The target is a two-component system response regulator from Alphaproteobacteria.

Target sequence: MAKEYDISKISFLIIDDNRYMRRIVNSALKGFGVSKLFEASDAAEGFELFRTQMIDIIIVDYKMPTLDGVEFVQLVRTARDSPNPYVPIIMLSAYTNRATVEHARDAGITEFLSKPISAKSLFLYIVATLEHPRNFIRSPGYFGPDRRRKDDTAYKGPERRKSAPSL

Starting minibinder, the first reference: MVEELLRVYREKAKKGEAEVDEFESPDDPVFLAYFRYNGEFYQILAYEDENGKPRQEFFRVDDDDNPEPLAQ

Co-folded model of the target and the binder:
């Protein structure tokens, strides 16, 4: 079965307290042909839209006031009223150090996208998200994509994840 | 100053020193540029609004890599 995605049919939820960042992301998605776009300026508004609308992909900022992006991801993955705890989540962050990336991964993100955003990089990460679905793992204190266990088990040298999509 | 930033962008783009994205769907063209000038980073976003009117927005990129509108 061919893995060809028409992203114009995919619904997106953008959560970022910076309205100009939301406009850049919104504009890029429209340029790709997306027609189902939802925006939220904070995590509470974002979760309500997620609960009430059909959302195929979430794009969420790492640093937000009140409830940050990691806490939002944890809510999506673990809340009893989450309508789809498997939803792909792309996290945006200016902070690309290993601790930040690991923190986001431990919350259950699907992909990590560094700022500043380019339309090309956003498209590539969306495609990667759709074409490479991850198995999910449930364990005490975690529900999300299986990224940690494989990397920890196989690693015998320098970090090779640098060859993955840019974080 | 917008005029100066446009001139700088054009020079940088000619030299391959600006990241430029151009994507076109039938009704939603988008242009996004990112470049450095005088130790600062800038973005230019051009798109068509919901009424089909062309819009251009100019941003300085802050230390958290978030766009800020130019102070003017």
């Amino acid at each position: 079965m061919a893995k060809e995605y028409d992203i114009s049919k995919i619904s997106f939820l953008i959560i970022d307290d910076n309205r100009y960042m939301r406009r850049i992301v919104n504009s890029a998605l429209k340029g790709f042909g997306v027609s189902k776009l939802f925006e939220a300026s904070d995590a509470a508004e974002g979760f309500e839209l997620f609960r009430t609308q059909m959302i195929d992909i979430i794009i969420v900022d790492y640093k937000m006031p009140t409830l940050d992006g990691v806490e939002f991801v944890q809510l999506v993955r673990t809340a009893r009223d989450s309508p789809n705890p498997y939803v792909p989540i792309i996290m945006l962050s200016a902070y690309t150090n290993r601790a930040t990336v690991e923190h986001a991964r431990d919350a259950g993100i699907t992909e990590f996208l560094s700022k500043p955003i380019s339309a090309k990089s956003l498209f590539l990460y969306i495609v990667a998200t759709l074409e490479h679905p991850r198995n999910f793992i449930r364990s005490p204190g975690y529900f999300g994509p299986d990224r940690r266990r494989k990397d920890d088990t196989a690693y015998k040298g320098p970090e090779r994840r640098k060859s993955a999509p840019s974080l | 100053m917008v005029e100066e930033l446009l001139r700088v962008y054009r020079e940088k783009a000619k030299k391959g020193e600006a990241e430029v994205d151009e994507f076109e769907s039938p009704d939603d063209p988008v242009f996004l540029a990112y470049f450095r000038y005088n130790g600062e980073f800038y973005q230019i976003l051009a798109y068509e609004d919901e009424n089909g009117k062309p819009r251009q927005e100019f941003f300085r990129v802050d230390d958290d890599d978030n766009p800020e509108p130019l102070a003017q």

All structures and binding effects described here are predicted by computation rather than measured in a laboratory.

Problem: What does N66I do in the binder's fifth strand?

Solution: It is predicted to diminish binding greatly. Asn66 hydrogen-bonds to target Lys115, which an isoleucine side chain cannot do. The variant cannot be placed reliably on the target, so blaming that bond is an inference.

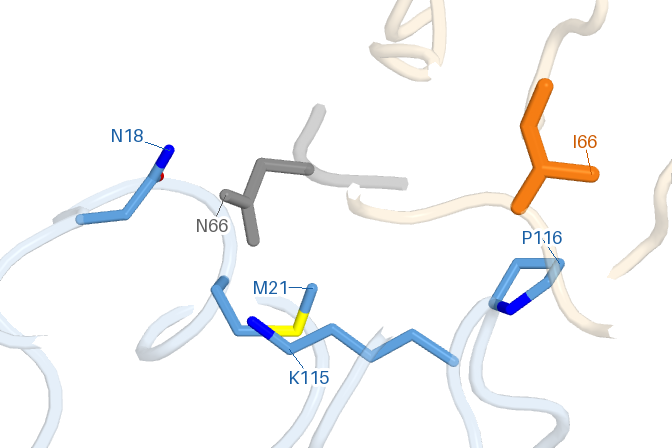
N66I overlaid on the earlier pose, with the old side chain gray, the new one orange, and target Asn18, Met21, Lys115 and Pro116 blue. In every panel, a dashed line is a polar contact in that particular model; some don't hold up in repeat predictions, and the text doesn't count them.

Problem: How does the loop mutation A71P compare with the reference?

Solution: Predicted binding is about the same, so the reference stays. Neither alanine nor proline makes lasting contact with the target here.

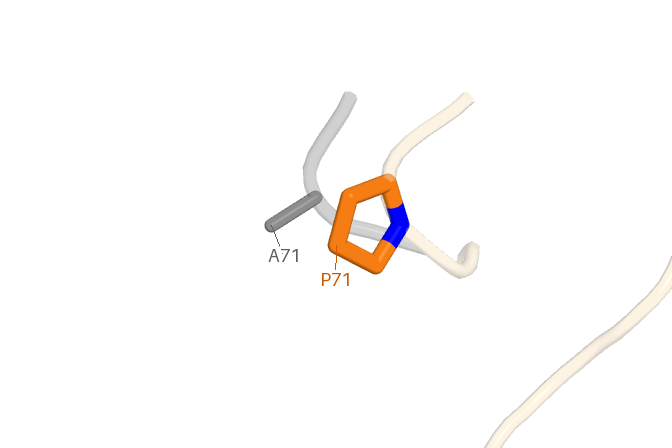
A71P, with no target residue near enough to show.

Problem: What follows from L45A in the third strand?

Solution: The variant is predicted to bind far more weakly. Leu45 rests against Arg23, Ile24 and Ser27 on a target helix. Alanine is probably too short to fill that space, though no dependable bound structure emerges to show it.

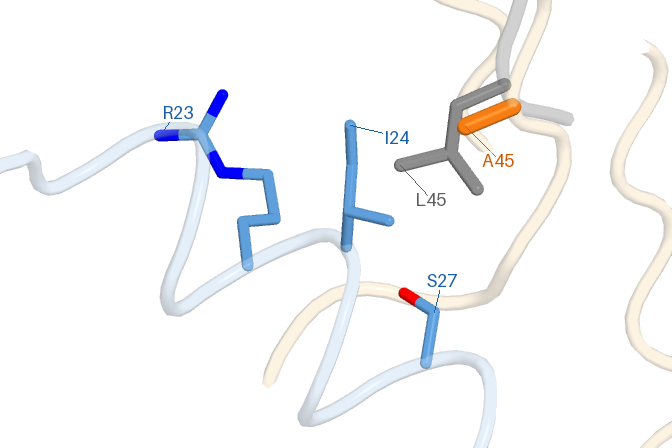
L45A beside target Arg23, Ile24 and Ser27.

Problem: D28Y puts an aromatic ring in a binder loop. What is the effect?

Solution: It is predicted to boost binding, and this variant becomes the reference. Asp28 lies against target Lys30, whereas Tyr28 lies against target Gly31. Glycine leaves the backbone exposed, which may suit a flat ring.

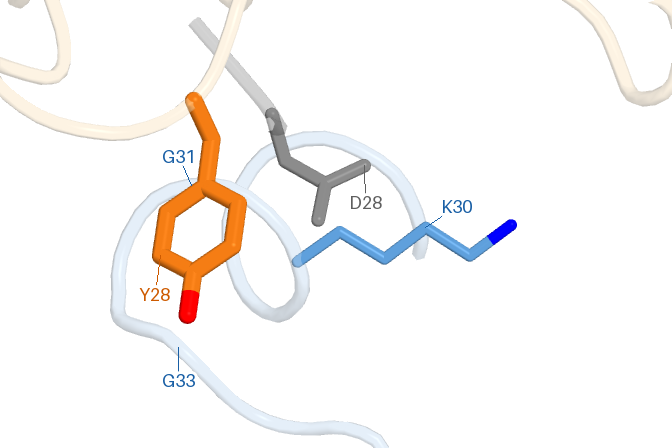
D28Y with target Lys30, Gly31 and Gly33.

Problem: How does D65G, in the fifth strand, fare?

Solution: The design is predicted to bind much more tightly, and Gly65 joins Tyr28 in the reference. Asp65 presses on target Ala94 and Lys115, while glycine only grazes these and Met21. Elsewhere, binder Tyr34 gains contact with target Ile117 and Ser118, and binder Asn66 with target Asn18. Removing the side chain may let the surrounding surface settle closer.

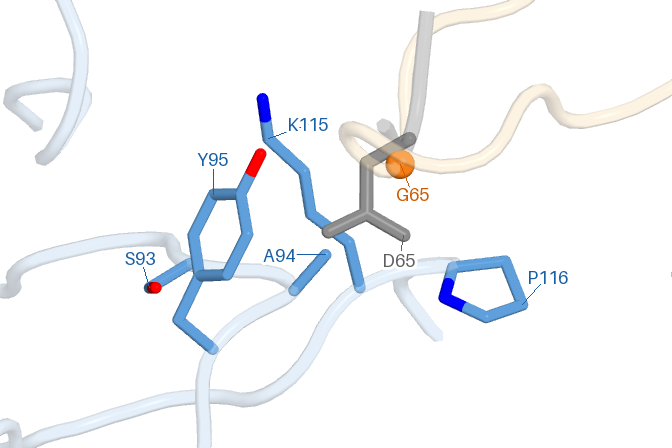
D65G with target Ser93, Ala94, Tyr95, Lys115 and Pro116.

Problem: F41I trades a ring for a branched side chain in the third strand. What happens?

Solution: The mutation is predicted to boost binding and is carried forward. Both residues touch target Pro116. Binder Val61 loses its contact with that proline, but binder Asp21 now meets target Ser118, binder Gln43 meets target Ile24, and the backbone of binder Glu22 hydrogen-bonds to target Lys120. The smaller residue may allow a better overall fit.

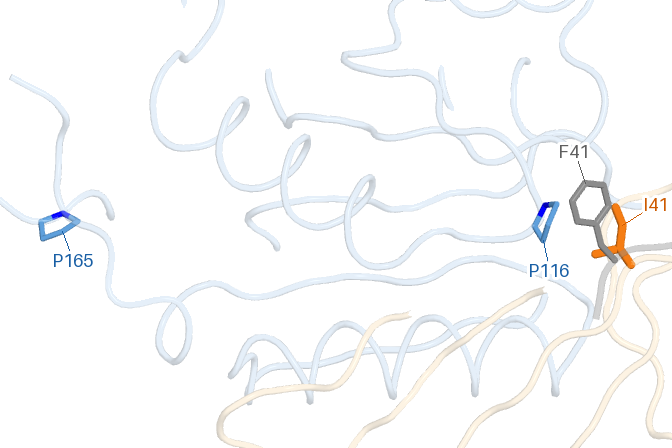
F41I with target Pro116 and Pro165.

Problem: What does P67L do in the fifth strand?

Solution: Weaker binding is predicted, so proline stays. Both side chains touch target Tyr20, Met21 and Ile24, but with leucine, binder Asn66 loses target Asn18 and Lys115, and binder Asp64 no longer rests against target Lys63. Proline's rigidity may hold these neighbours in place.

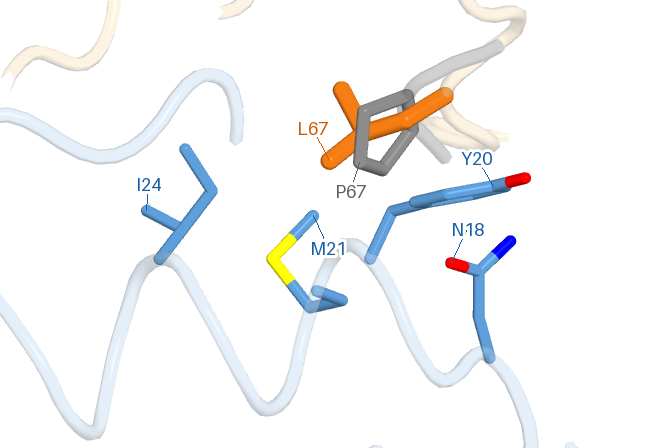
P67L among target Asn18, Tyr20, Met21 and Ile24.

Problem: E57D shortens an acidic side chain in the fourth strand. How does binding respond?

Solution: It is predicted to change little, and Glu57 is retained. Aspartate gives up glutamate's packing against target Arg23 but keeps the salt bridge, suggesting that the extra length adds little.

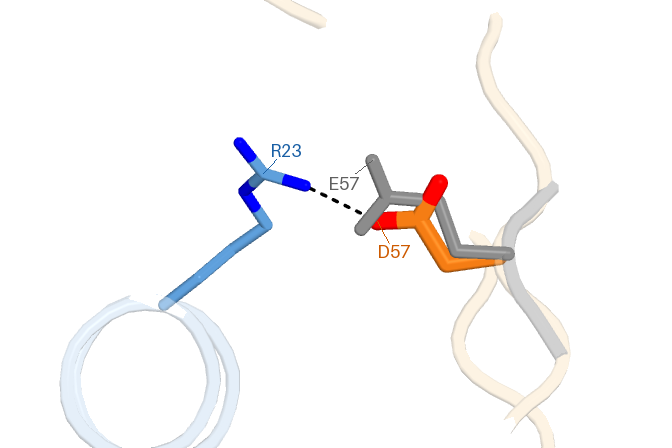
E57D beside target Arg23.

Problem: What comes of Y34L in the second strand?

Solution: It is predicted to diminish binding and is set aside. Tyrosine spans Pro116, Ile117 and Ser118 in a target loop, while leucine reaches only Pro116. Binder Val61 regains that proline, but other contacts go, including the bond from binder Glu22 to target Lys120. The ring's breadth appears useful.

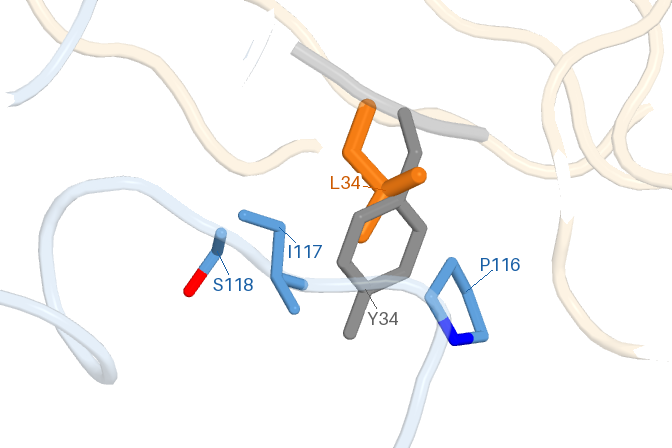
Y34L with target Pro116, Ile117 and Ser118.

Problem: How does a trial of V61I, in the fourth strand, turn out?

Solution: Predicted binding is essentially unchanged, as is the reference. Either residue only brushes target Pro116, so the added carbon seems to find little to hold.

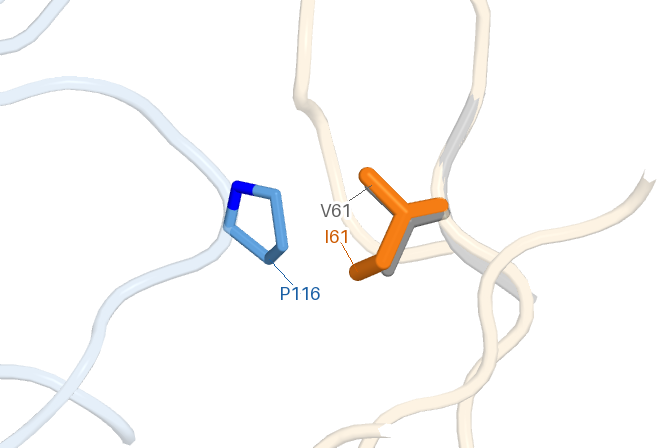
V61I near target Pro116.

Problem: F59R brings a positive charge to the fourth strand. What results?

Solution: This variant is predicted to bind much more weakly, and its position on the target is uncertain. Phe59 sits against target Tyr20 and Ile24, a largely nonpolar patch where burying a charge would probably be costly.

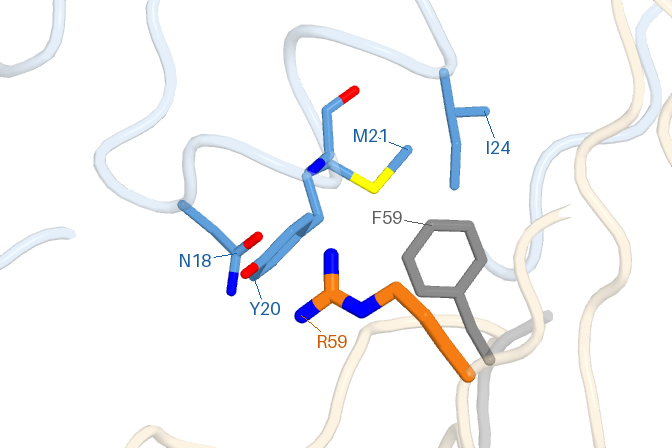
F59R overlaid on the earlier pose, with target Asn18, Tyr20, Met21 and Ile24.

Problem: What does N66E do in the fifth strand?

Solution: It is predicted to leave binding about level, so Asn66 remains. Asparagine touches target Asn18 and hydrogen-bonds to target Lys115. Glutamate hydrogen-bonds to the former and forms a salt bridge with the latter, but also approaches target Asp16 and Asp61, whose repulsion may cancel the gain. Together with N66I, this suggests that the position needs a polar partner for the lysine.

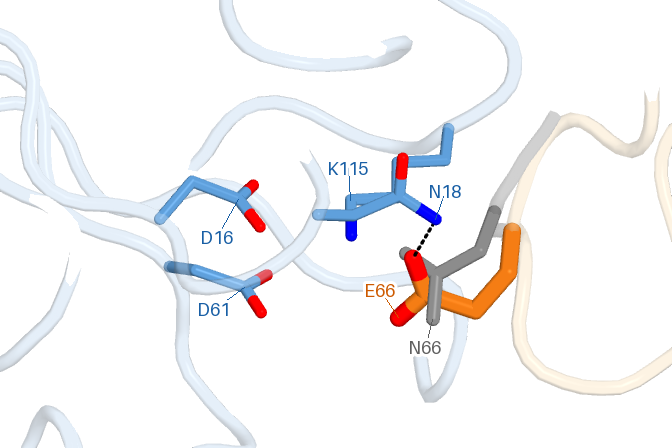
N66E with target Asp16, Asn18, Asp61 and Lys115.

Problem: How does L32S, in the second strand, compare?

Solution: It is predicted to diminish binding sharply. Leu32 contacts target Ile24, whereas serine merely skims target Ala119, and the bond from binder Glu22 to target Lys120 disappears. A small polar residue likely leaves the nonpolar isoleucine poorly covered.

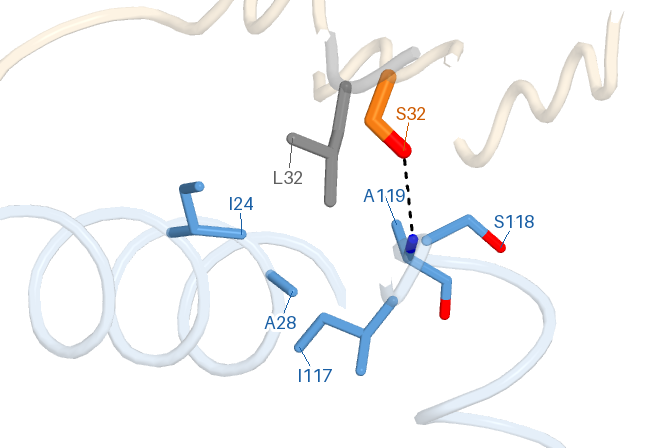
L32S with target Ile24, Ala28, Ile117, Ser118 and Ala119.

Problem: What is the effect of G65Q in the fifth strand?

Solution: The design is predicted to bind more weakly, so glycine is kept. Glutamine leans on target Ala94 and Lys115, which glycine hardly reaches, but binder Tyr34 loses target Pro116 and Ile117. As with aspartate, a side chain here seems to make local contacts at the expense of the wider fit.

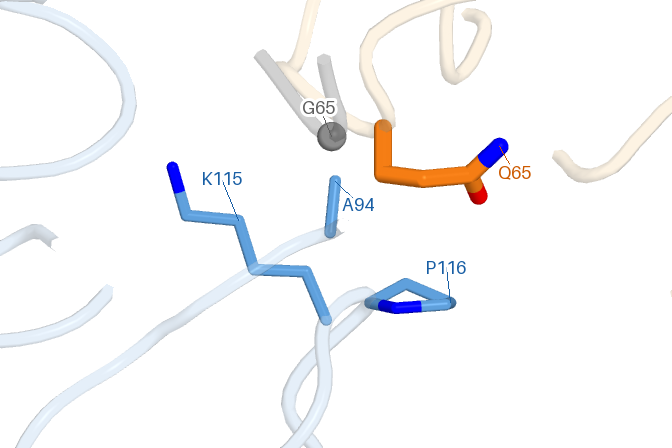
G65Q beside target Ala94, Lys115 and Pro116.

Problem: V30Y enlarges a binder loop residue. What follows?

Solution: Far weaker binding is predicted. Valine fits against target Ser27 and Gly31, while tyrosine meets Ala28, Gly31 and Ala119. Binder Asp21 shifts its hydrogen bond from target Ser118 to Ala119, and binder Glu22 and Ser25 lose theirs to target Lys120 and Gly31, respectively. The bulk may push this edge of the binder out of position.

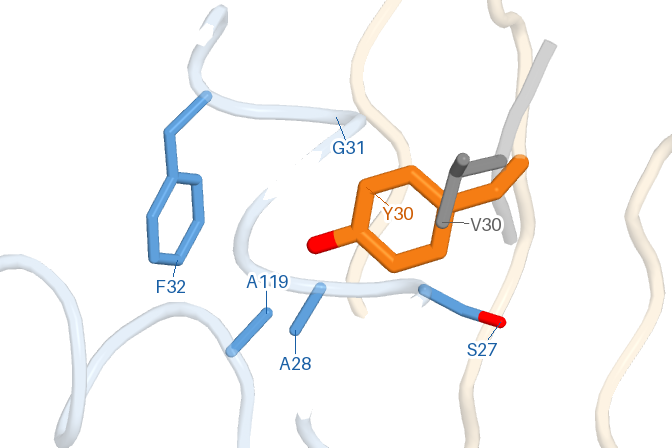
V30Y with target Ser27, Ala28, Gly31, Phe32 and Ala119.

Problem: What does K14R do in the binder's first helix?

Solution: No appreciable change in binding is predicted, and the mutation is not adopted. Neither side chain consistently reaches the target.

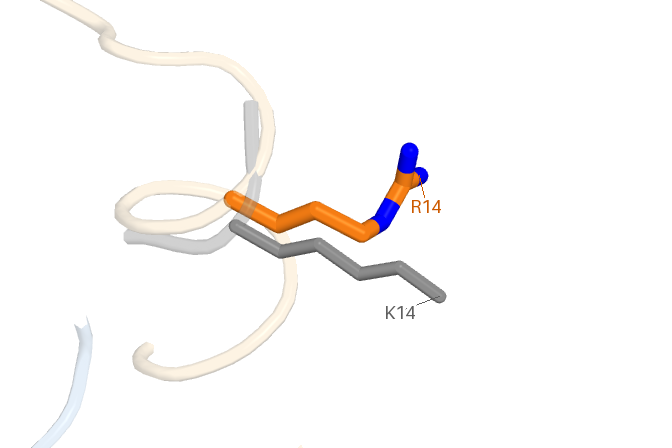
K14R, with the old binder overlaid on the new pose and no target residue near enough to show.

Problem: S25T adds a methyl group in a binder loop. How does it fare?

Solution: It is predicted to diminish binding, so serine stays. Ser25 nestles against target Gly31 and hydrogen-bonds to its backbone, while threonine scarcely touches it. Binder Asp21 gains backbone partners in target Ala119 and Lys120, but binder Glu22, Tyr28 and Gln43 each lose a contact. The methyl may obstruct the close approach that serine's bond needs.

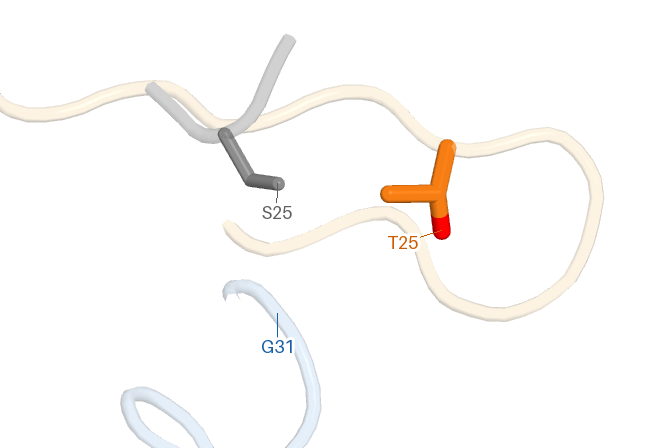
S25T beside target Gly31, with the old binder overlaid on the new pose.

Problem: What happens with Y28M in the same loop?

Solution: The variant is predicted to bind more weakly. In the reference, Tyr28 covers target Gly31 and Gly33. Methionine instead lies against target Lys30, as aspartate does, and binder Ser25 loses its bond to target Gly31 amid other hydrogen-bond shifts. Of the residues tried here, the ring seems to suit this surface best.

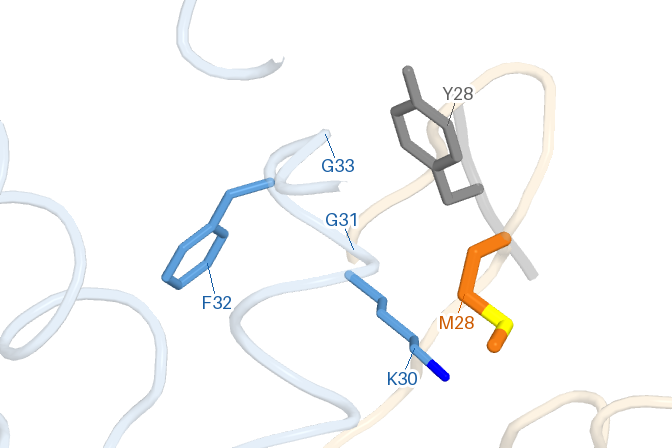
Y28M with target Lys30, Gly31, Phe32 and Gly33.

The best design overall is D28Y/F41I/D65G. It is predicted to bind far more tightly than the start, with a confidently modelled interface.

Final sequence: MVEELLRVYREKAKKGEAEVDEFESPDYPVFLAYFRYNGEIYQILAYEDENGKPRQEFFRVDDDGNPEPLAQ

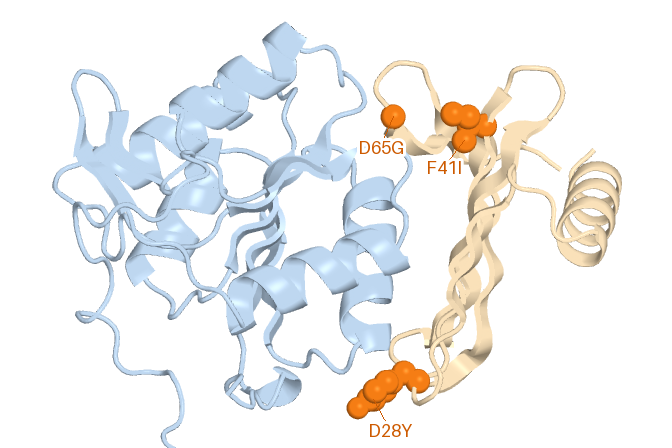
The final complex, with the target pale blue, the binder pale orange and the side chains that differ from the start as orange spheres.

The predictions favor a binder that covers the target helix around Tyr20, Ile24 and Ser27 with sizeable nonpolar side chains, here Leu32, Leu45 and Phe59, supported by a rigid Pro67. Either acidic residue at binder position 57 can pair with target Arg23. At the target loop around Pro116, they favor a broad ring at binder position 34, isoleucine over phenylalanine at 41, glycine at 65, and a polar group at 66 for target Lys115. Around target Gly31, the preferred binder residues are a small hydrogen-bonding Ser25, a flat Tyr28 and a compact Val30.

The changes to avoid, by these predictions, are small or charged residues at the central nonpolar positions, a nonpolar residue at 66, and added bulk at 25, 30 or 65, where a larger side chain appears to disturb contacts elsewhere on the interface.